# Mutating an antibody Fv against a STAS/SEC14 domain-containing protein

The target was a STAS/SEC14 domain-containing protein from Roseateles, possibly a single domain of it: MTSAWNQHGHFRLTWRGEVLVLCLEGTWNEVAAQRLREEGGRLARAHAGRPWGLLSDTAAWEGATPEALDGIWAFFEDALAHGLVAAATVIPDSFQALIIRPMAARAAAMTNFHGCASVAEAEAWLRSRGLSFGSA

The starting antibody Fv, numbered sequentially along each chain, was: VH: EVQLQQSGPELVKPGASVKVSCKASGYTFTSSDIYWVKQSHGKSLEWIGYIRPATGRTSYNQKFKGKATLTVDKSSSTAFMHLNSLTSEDSAVYYCARYSASDDDAEGYWGQGTSVTVSS VL: DIVLTQSPASLAVSLGQRATISCKASQSLTYSFINYLNWYQQKPGQPPKLLIYAGSYRASAIPARFSGSGSGTDFTLNIHPVQEEDAATYYCQQAYSRPYTFGGGTKLEIK

All structures and outcomes here came from computational prediction, not measurement, and real binding may differ.

## Step 1: Heavy-chain Ser102 to Thr

Heavy-chain Ser102, which hydrogen-bonded to target Arg101 through its backbone, was changed to Thr. The modelled interaction stayed about the same, and the parent sequence was kept.

Thr made the same backbone bond. Because that contact did not involve the side chain, an extra methyl group probably had little to add.

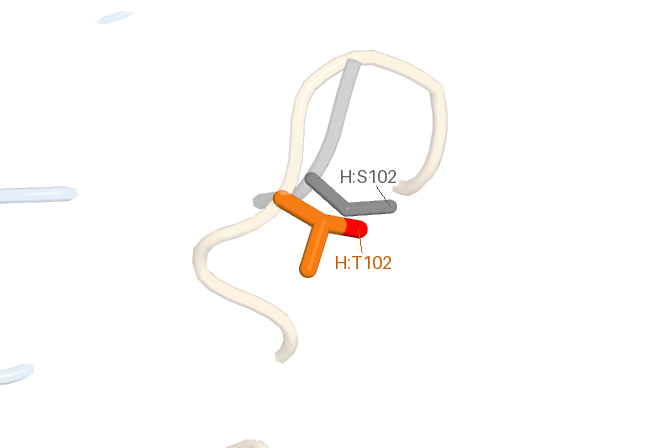
Heavy-chain Ser102 to Thr, with the old side chain gray and the new one orange; target residues, blue in other close-ups, were too distant to draw. In every panel, a dashed line is a polar contact in that particular model; the text goes by what most predictions agree on, which may be fewer bonds.

## Step 2: Heavy-chain Tyr99 to Trp

Heavy-chain Tyr99 in CDR-H3 rested against target Phe95 and Leu98. With Trp in its place, the design came out behind in the prediction, so Tyr stayed.

Trp kept both partners and added packing and a backbone hydrogen bond to target Ser94, while light-chain Tyr36 lost touch with target Ile100. The larger ring may have disturbed the surrounding fit despite its extra contacts.

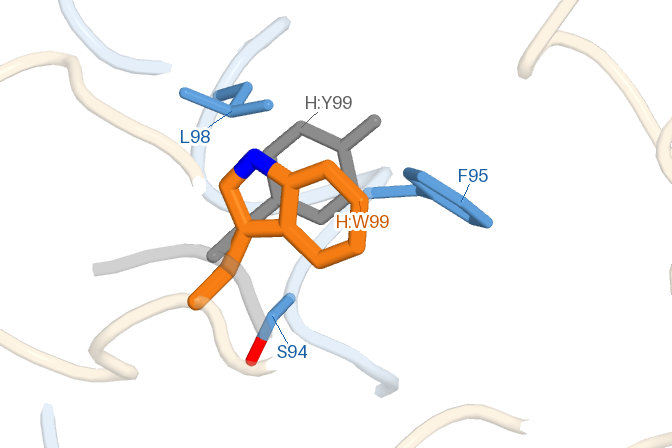
Heavy-chain Tyr99 to Trp, beside target Ser94, Phe95 and Leu98.

## Step 3: Light-chain Ala95 to Asn

Light-chain Ala95 in CDR-L3 nestled against target Phe95 and Ile99, and its backbone hydrogen-bonded to target Gln96. When it became Asn, the modelled interface deteriorated sharply, and the mutation was dropped.

The variant could not be placed reliably on the target, so its contacts were unknown. A larger, polar side chain plausibly fitted poorly in this snug hydrophobic spot.

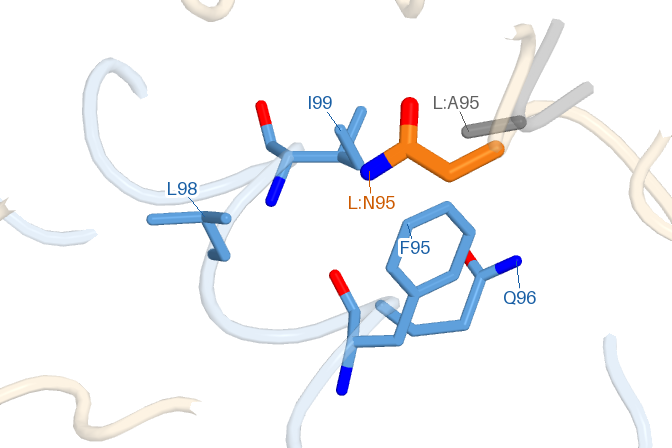
Light-chain Ala95 to Asn, laid onto the parent's pose near target Phe95, Gln96, Leu98 and Ile99.

## Step 4: Heavy-chain Tyr99 to Val and Ala106 to Trp, light-chain Tyr53 to Leu

Heavy-chain Tyr99 touched target Phe95 and Leu98, and heavy-chain Ala106 touched target Arg101. Light-chain Tyr53, a framework residue, lay against target Leu98 and Arg101 and hydrogen-bonded to the latter. With Val, Trp and Leu in these respective places, the modelled interaction got weaker, and the parent sequence stood.

No trustworthy pose emerged. Removing two aromatic rings or adding a bulky one could have hurt, but the effects could not be separated.

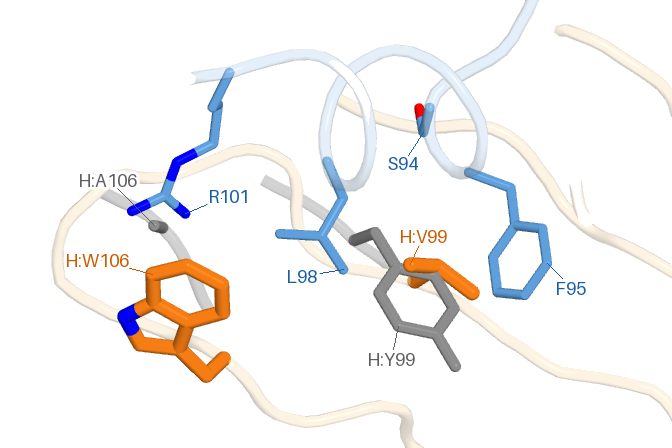
Heavy-chain Tyr99 to Val and Ala106 to Trp, with target Ser94, Phe95, Leu98 and Arg101.

## Step 5: Heavy-chain Ser100 to Thr

Heavy-chain Ser100 in CDR-H3 only grazed target Leu98. On mutation to Thr, the modelled interface improved, and this variant became the parent sequence.

Thr packed against target Asp93, which gained backbone-to-backbone hydrogen bonds with heavy-chain Ser31 and Asp33. Asp33 gave up its bonds to target Ser94 but also escaped a close approach to the like charge of Asp93. Heavy-chain Arg52 bonded to the backbone of target Trp61. The branched Thr may have favored a seating with better backbone pairing and less repulsion.

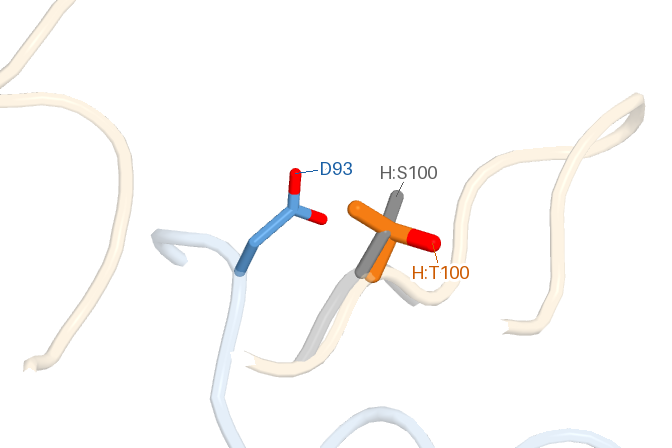
Heavy-chain Ser100 to Thr near target Asp93, with the old binder laid onto the new pose.

## Step 6: Heavy-chain Tyr99 to Trp and Thr100 to Val, light-chain Tyr57 to Glu

Heavy-chain Tyr99 contacted target Phe95 and Leu98, heavy-chain Thr100 met target Asp93, and light-chain Tyr57 leaned on target Pro102. The variant carrying Trp, Val and Glu came out behind in the prediction and was discarded.

Trp held the same partners, but Val left Asp93, Glu found no stable contact, and backbone bonds to target Asp93 and Arg101 disappeared. Trp had already hurt alone, though losing the Thr hydroxyl or the ring against proline may also have mattered.

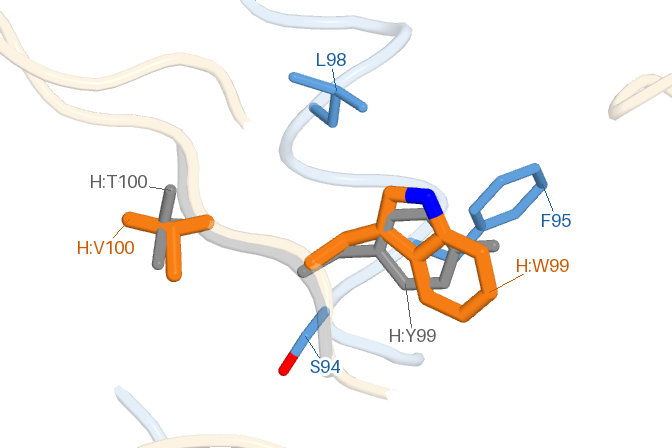
Heavy-chain Tyr99 to Trp and Thr100 to Val near target Ser94, Phe95 and Leu98, with the old binder laid onto the new pose.

## Step 7: Heavy-chain Arg57 to Ser, light-chain Tyr31 to Gly and Arg98 to Ile

In the parent sequence, heavy-chain Arg57 and light-chain Arg98 hydrogen-bonded to the backbones of target Ala60 and Glu62, respectively. Light-chain Tyr31 lay against target Pro66 and Glu67. With all three replaced, the modelled interaction got stronger, and the mutations were carried forward together.

The new Ser hydrogen-bonded to target Glu62, Gly just brushed target Asp70, and Ile had no lasting partner. Light-chain Tyr100 lost its bond to target Gln96. Trimming large side chains may have let the loops settle better, although no single mutation could be credited.

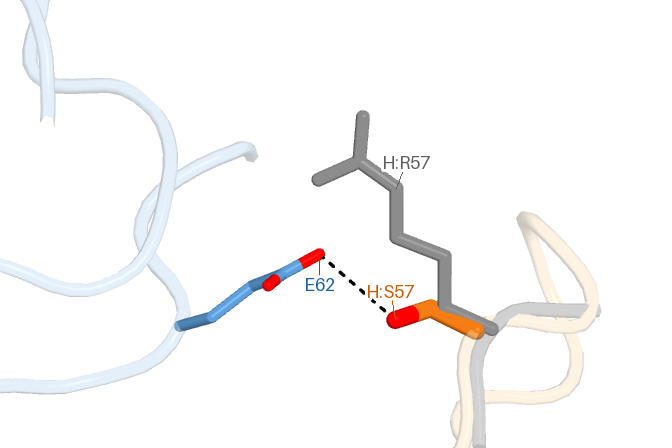
Heavy-chain Arg57 to Ser near target Glu62, with the old binder laid onto the new pose.

## Step 8: Heavy-chain Asp105 to Thr

Heavy-chain Asp105 in CDR-H3 made only glancing contact with target Arg101. The Thr variant came out ahead in the prediction and took over as the parent sequence.

Thr bonded to Arg101 through its backbone. Heavy-chain Ser32 and Asp33 gained packing against target Asp93 and Ser94, and heavy-chain Tyr50 bonded to target Glu62, while heavy-chain Thr100 and Ala101 shed some contacts. Asp had formed no salt bridge with the target, so its charge was perhaps less useful than a change in loop shape.

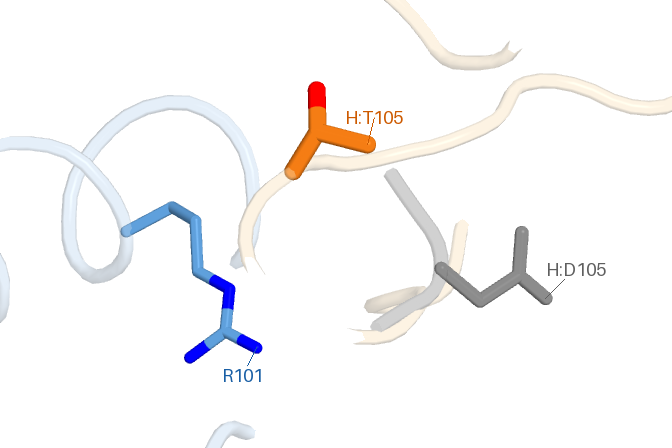
Heavy-chain Asp105 to Thr near target Arg101, with the old binder laid onto the new pose.

## Step 9: Heavy-chain Ser102 to Arg and Asp104 to Met, light-chain Tyr57 to Phe

Heavy-chain Ser102 and Asp104 scarcely reached target Arg101, while light-chain Tyr57 rested on target Pro102. After they became Arg, Met and Phe, the modelled interface deteriorated, and none was kept.

Arg formed a salt bridge with target Asp93, Met remained peripheral, and Phe stayed on Pro102. Heavy-chain Thr100 traded its hydrogen bond to Asp93 for packing. The new Arg may have competed for that carboxylate, but the other mutations could also have been responsible.

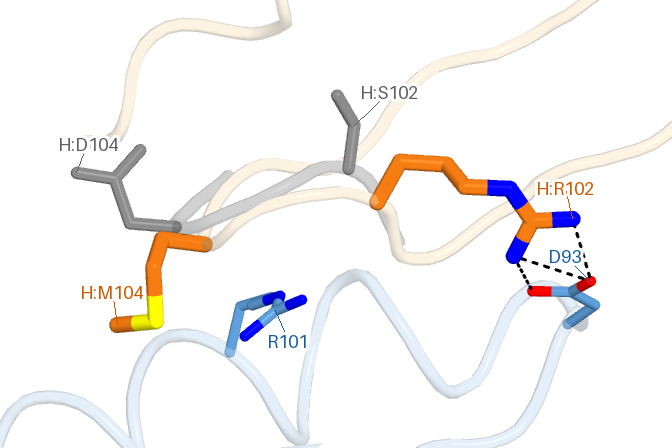
Heavy-chain Ser102 to Arg and Asp104 to Met, with target Asp93 and Arg101.

## Step 10: Light-chain Tyr36 to Phe, Tyr57 to Asp and Tyr100 to Leu

In the light chain, Tyr36 touched target Pro66, Leu69 and Ile99, Tyr57 touched target Pro102, and Tyr100 touched target Phe95. The modelled interaction got weaker with Phe, Asp and Leu, so the tyrosines remained.

Phe and Leu preserved their packing partners, whereas Asp hardly reached Pro102. Heavy-chain Arg52 gained a salt bridge to target Glu62, but heavy-chain Asp33 lost contacts with target Asp93 and Ser94, and light-chain Ile34 left target Ile99. Those losses may have outweighed the gains.

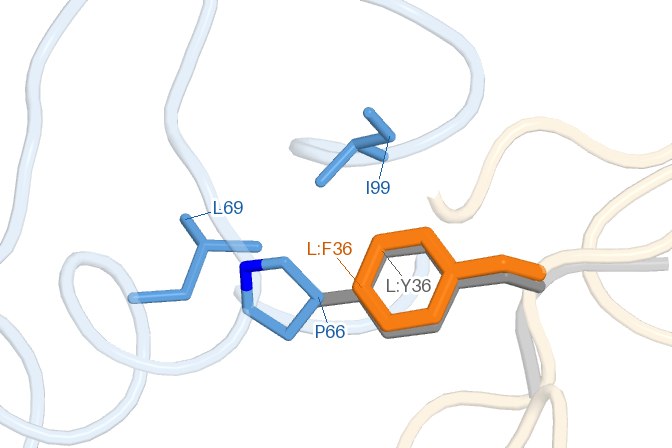
Light-chain Tyr36 to Phe, with target Pro66, Leu69 and Ile99.

## Step 11: Light-chain Tyr36 to Phe

Light-chain Tyr36, lying against target Pro66, Leu69 and Ile99, was now changed to Phe alone. This variant came out behind in the prediction and was set aside.

The ring kept its partners, but light-chain Tyr96 lost a hydrogen bond to target Glu67, and heavy-chain Ser32 lost packing against target Asp93. The hydroxyl apparently mattered, perhaps in the previous step too, though the local contacts did not show why.

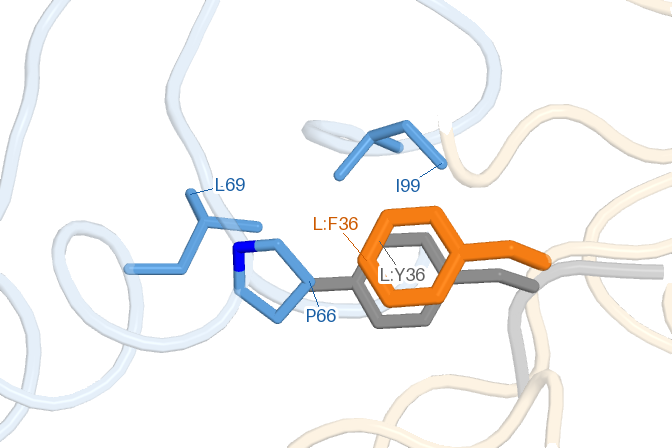
Light-chain Tyr36 to Phe alone, beside target Pro66, Leu69 and Ile99.

## Step 12: Light-chain Tyr100 to Gln

Light-chain Tyr100 in CDR-L3 sat against target Phe95. Swapping it for Gln left the modelled interaction essentially level, and the parent sequence was retained.

Gln only skimmed Phe95, while heavy-chain Tyr99 gained contact with target Ser94, so this ring seemed dispensable. The contacts lost in step 11 vanished here too, suggesting that they alone did not explain that result.

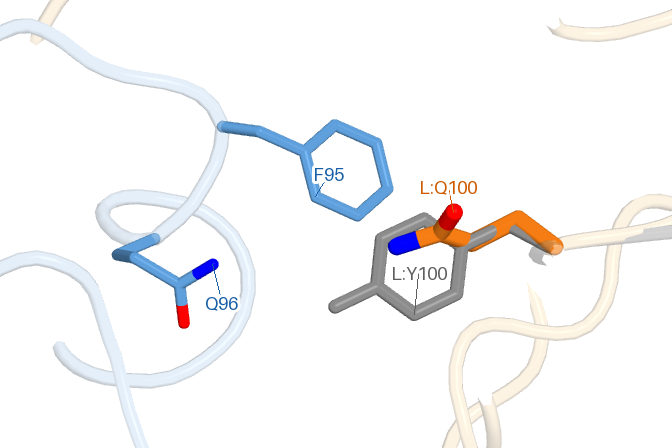
Light-chain Tyr100 to Gln, with target Phe95 and Gln96.

## Step 13: Light-chain Asn38 to Met

Light-chain Asn38 in CDR-L1 lay just within reach of target Phe95 and Leu98. With Met there, the modelled interface deteriorated, and Asn was kept.

Met packed against Phe95, but heavy-chain contacts rearranged: Ser31 and Ala101 gained bonds to target Asp93, while Ser32 lost its own and Tyr50 lost its bond to target Glu62. The longer side chain may have nudged the target into a less favorable position.

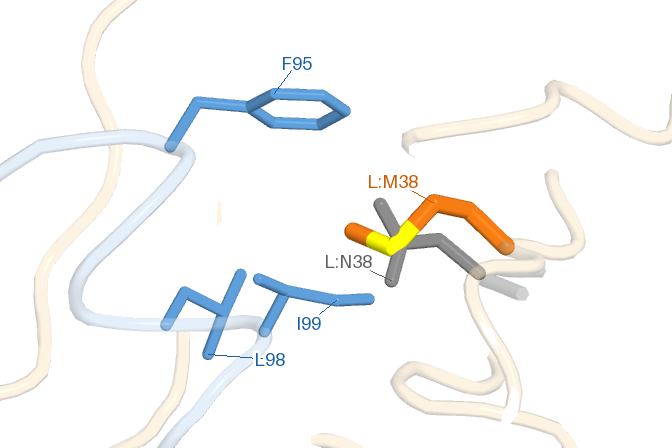
Light-chain Asn38 to Met, with target Phe95, Leu98 and Ile99.

## Step 14: Heavy-chain Ser31 to Lys

Heavy-chain Ser31 in CDR-H1 had only marginal contact with target Asp93. The Lys variant came out about even in the prediction and was not adopted.

Lys was equally marginal and made no salt bridge, and light-chain Tyr96 lost its bond to target Glu67. The added charge probably stayed exposed to solvent.

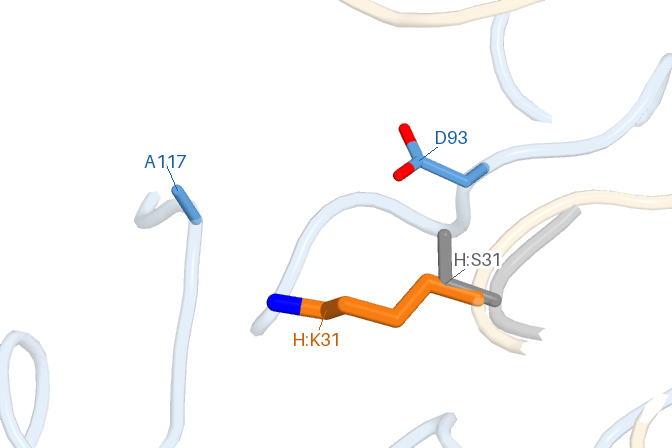
Heavy-chain Ser31 to Lys, with target Asp93 and Ala117.

## The resulting design

The best design was the one from step 8: VH: EVQLQQSGPELVKPGASVKVSCKASGYTFTSSDIYWVKQSHGKSLEWIGYIRPATGSTSYNQKFKGKATLTVDKSSSTAFMHLNSLTSEDSAVYYCARYTASDDTAEGYWGQGTSVTVSS VL: DIVLTQSPASLAVSLGQRATISCKASQSLTGSFINYLNWYQQKPGQPPKLLIYAGSYRASAIPARFSGSGSGTDFTLNIHPVQEEDAATYYCQQAYSIPYTFGGGTKLEIK

It carried heavy-chain Arg57 to Ser, Ser100 to Thr and Asp105 to Thr, plus light-chain Tyr31 to Gly and Arg98 to Ile. It came out far ahead of the start in the prediction, with a confidently modelled interface.

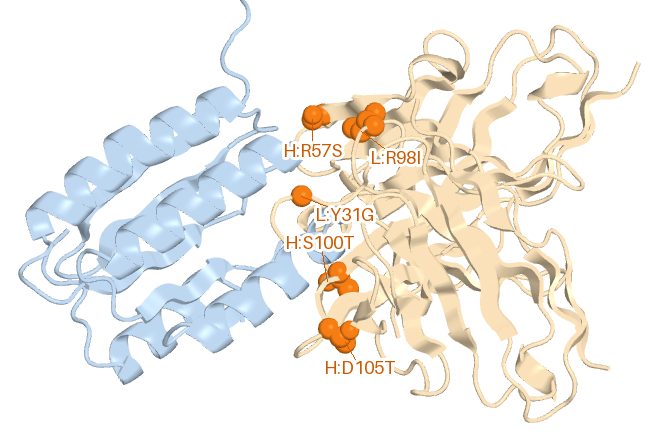
The final complex, with the target pale blue, the binder pale orange and side chains that differ from the start as orange spheres.

## What this target wants from a binder

The predictions favored a close hydrophobic fit around target Phe95, Leu98, Ile99, Pro102 and Met103, supplied largely by heavy-chain Tyr35 and Tyr99 and light-chain Phe33, Ile34, Tyr36, Tyr53, Tyr57 and Ala95. Single mutations supported keeping Tyr at heavy-chain 99 and light-chain 36, a small Ala at light-chain 95, and Asn at light-chain 38. Light-chain 100 tolerated Gln.

Around that core, the predictions favored hydrogen bonds, often from small polar residues. Target Asp93 was held by heavy-chain Ser32, Thr100 and the Asp33 backbone, plus a salt bridge from heavy-chain Arg98. Target Glu62 paired with heavy-chain Tyr50 and Ser57, and target Arg101 with the backbones of heavy-chain Asp103 and Thr105. Smaller residues at heavy-chain 57 and light-chain 31 and 98 were favored as a set.

The predictions argued against adding bulk beside target Phe95 or removing the hydroxyl of light-chain Tyr36. Every variant replacing light-chain Tyr57 also fell behind, though always alongside other mutations, and neither variant adding positive charge near target Asp93 came out ahead.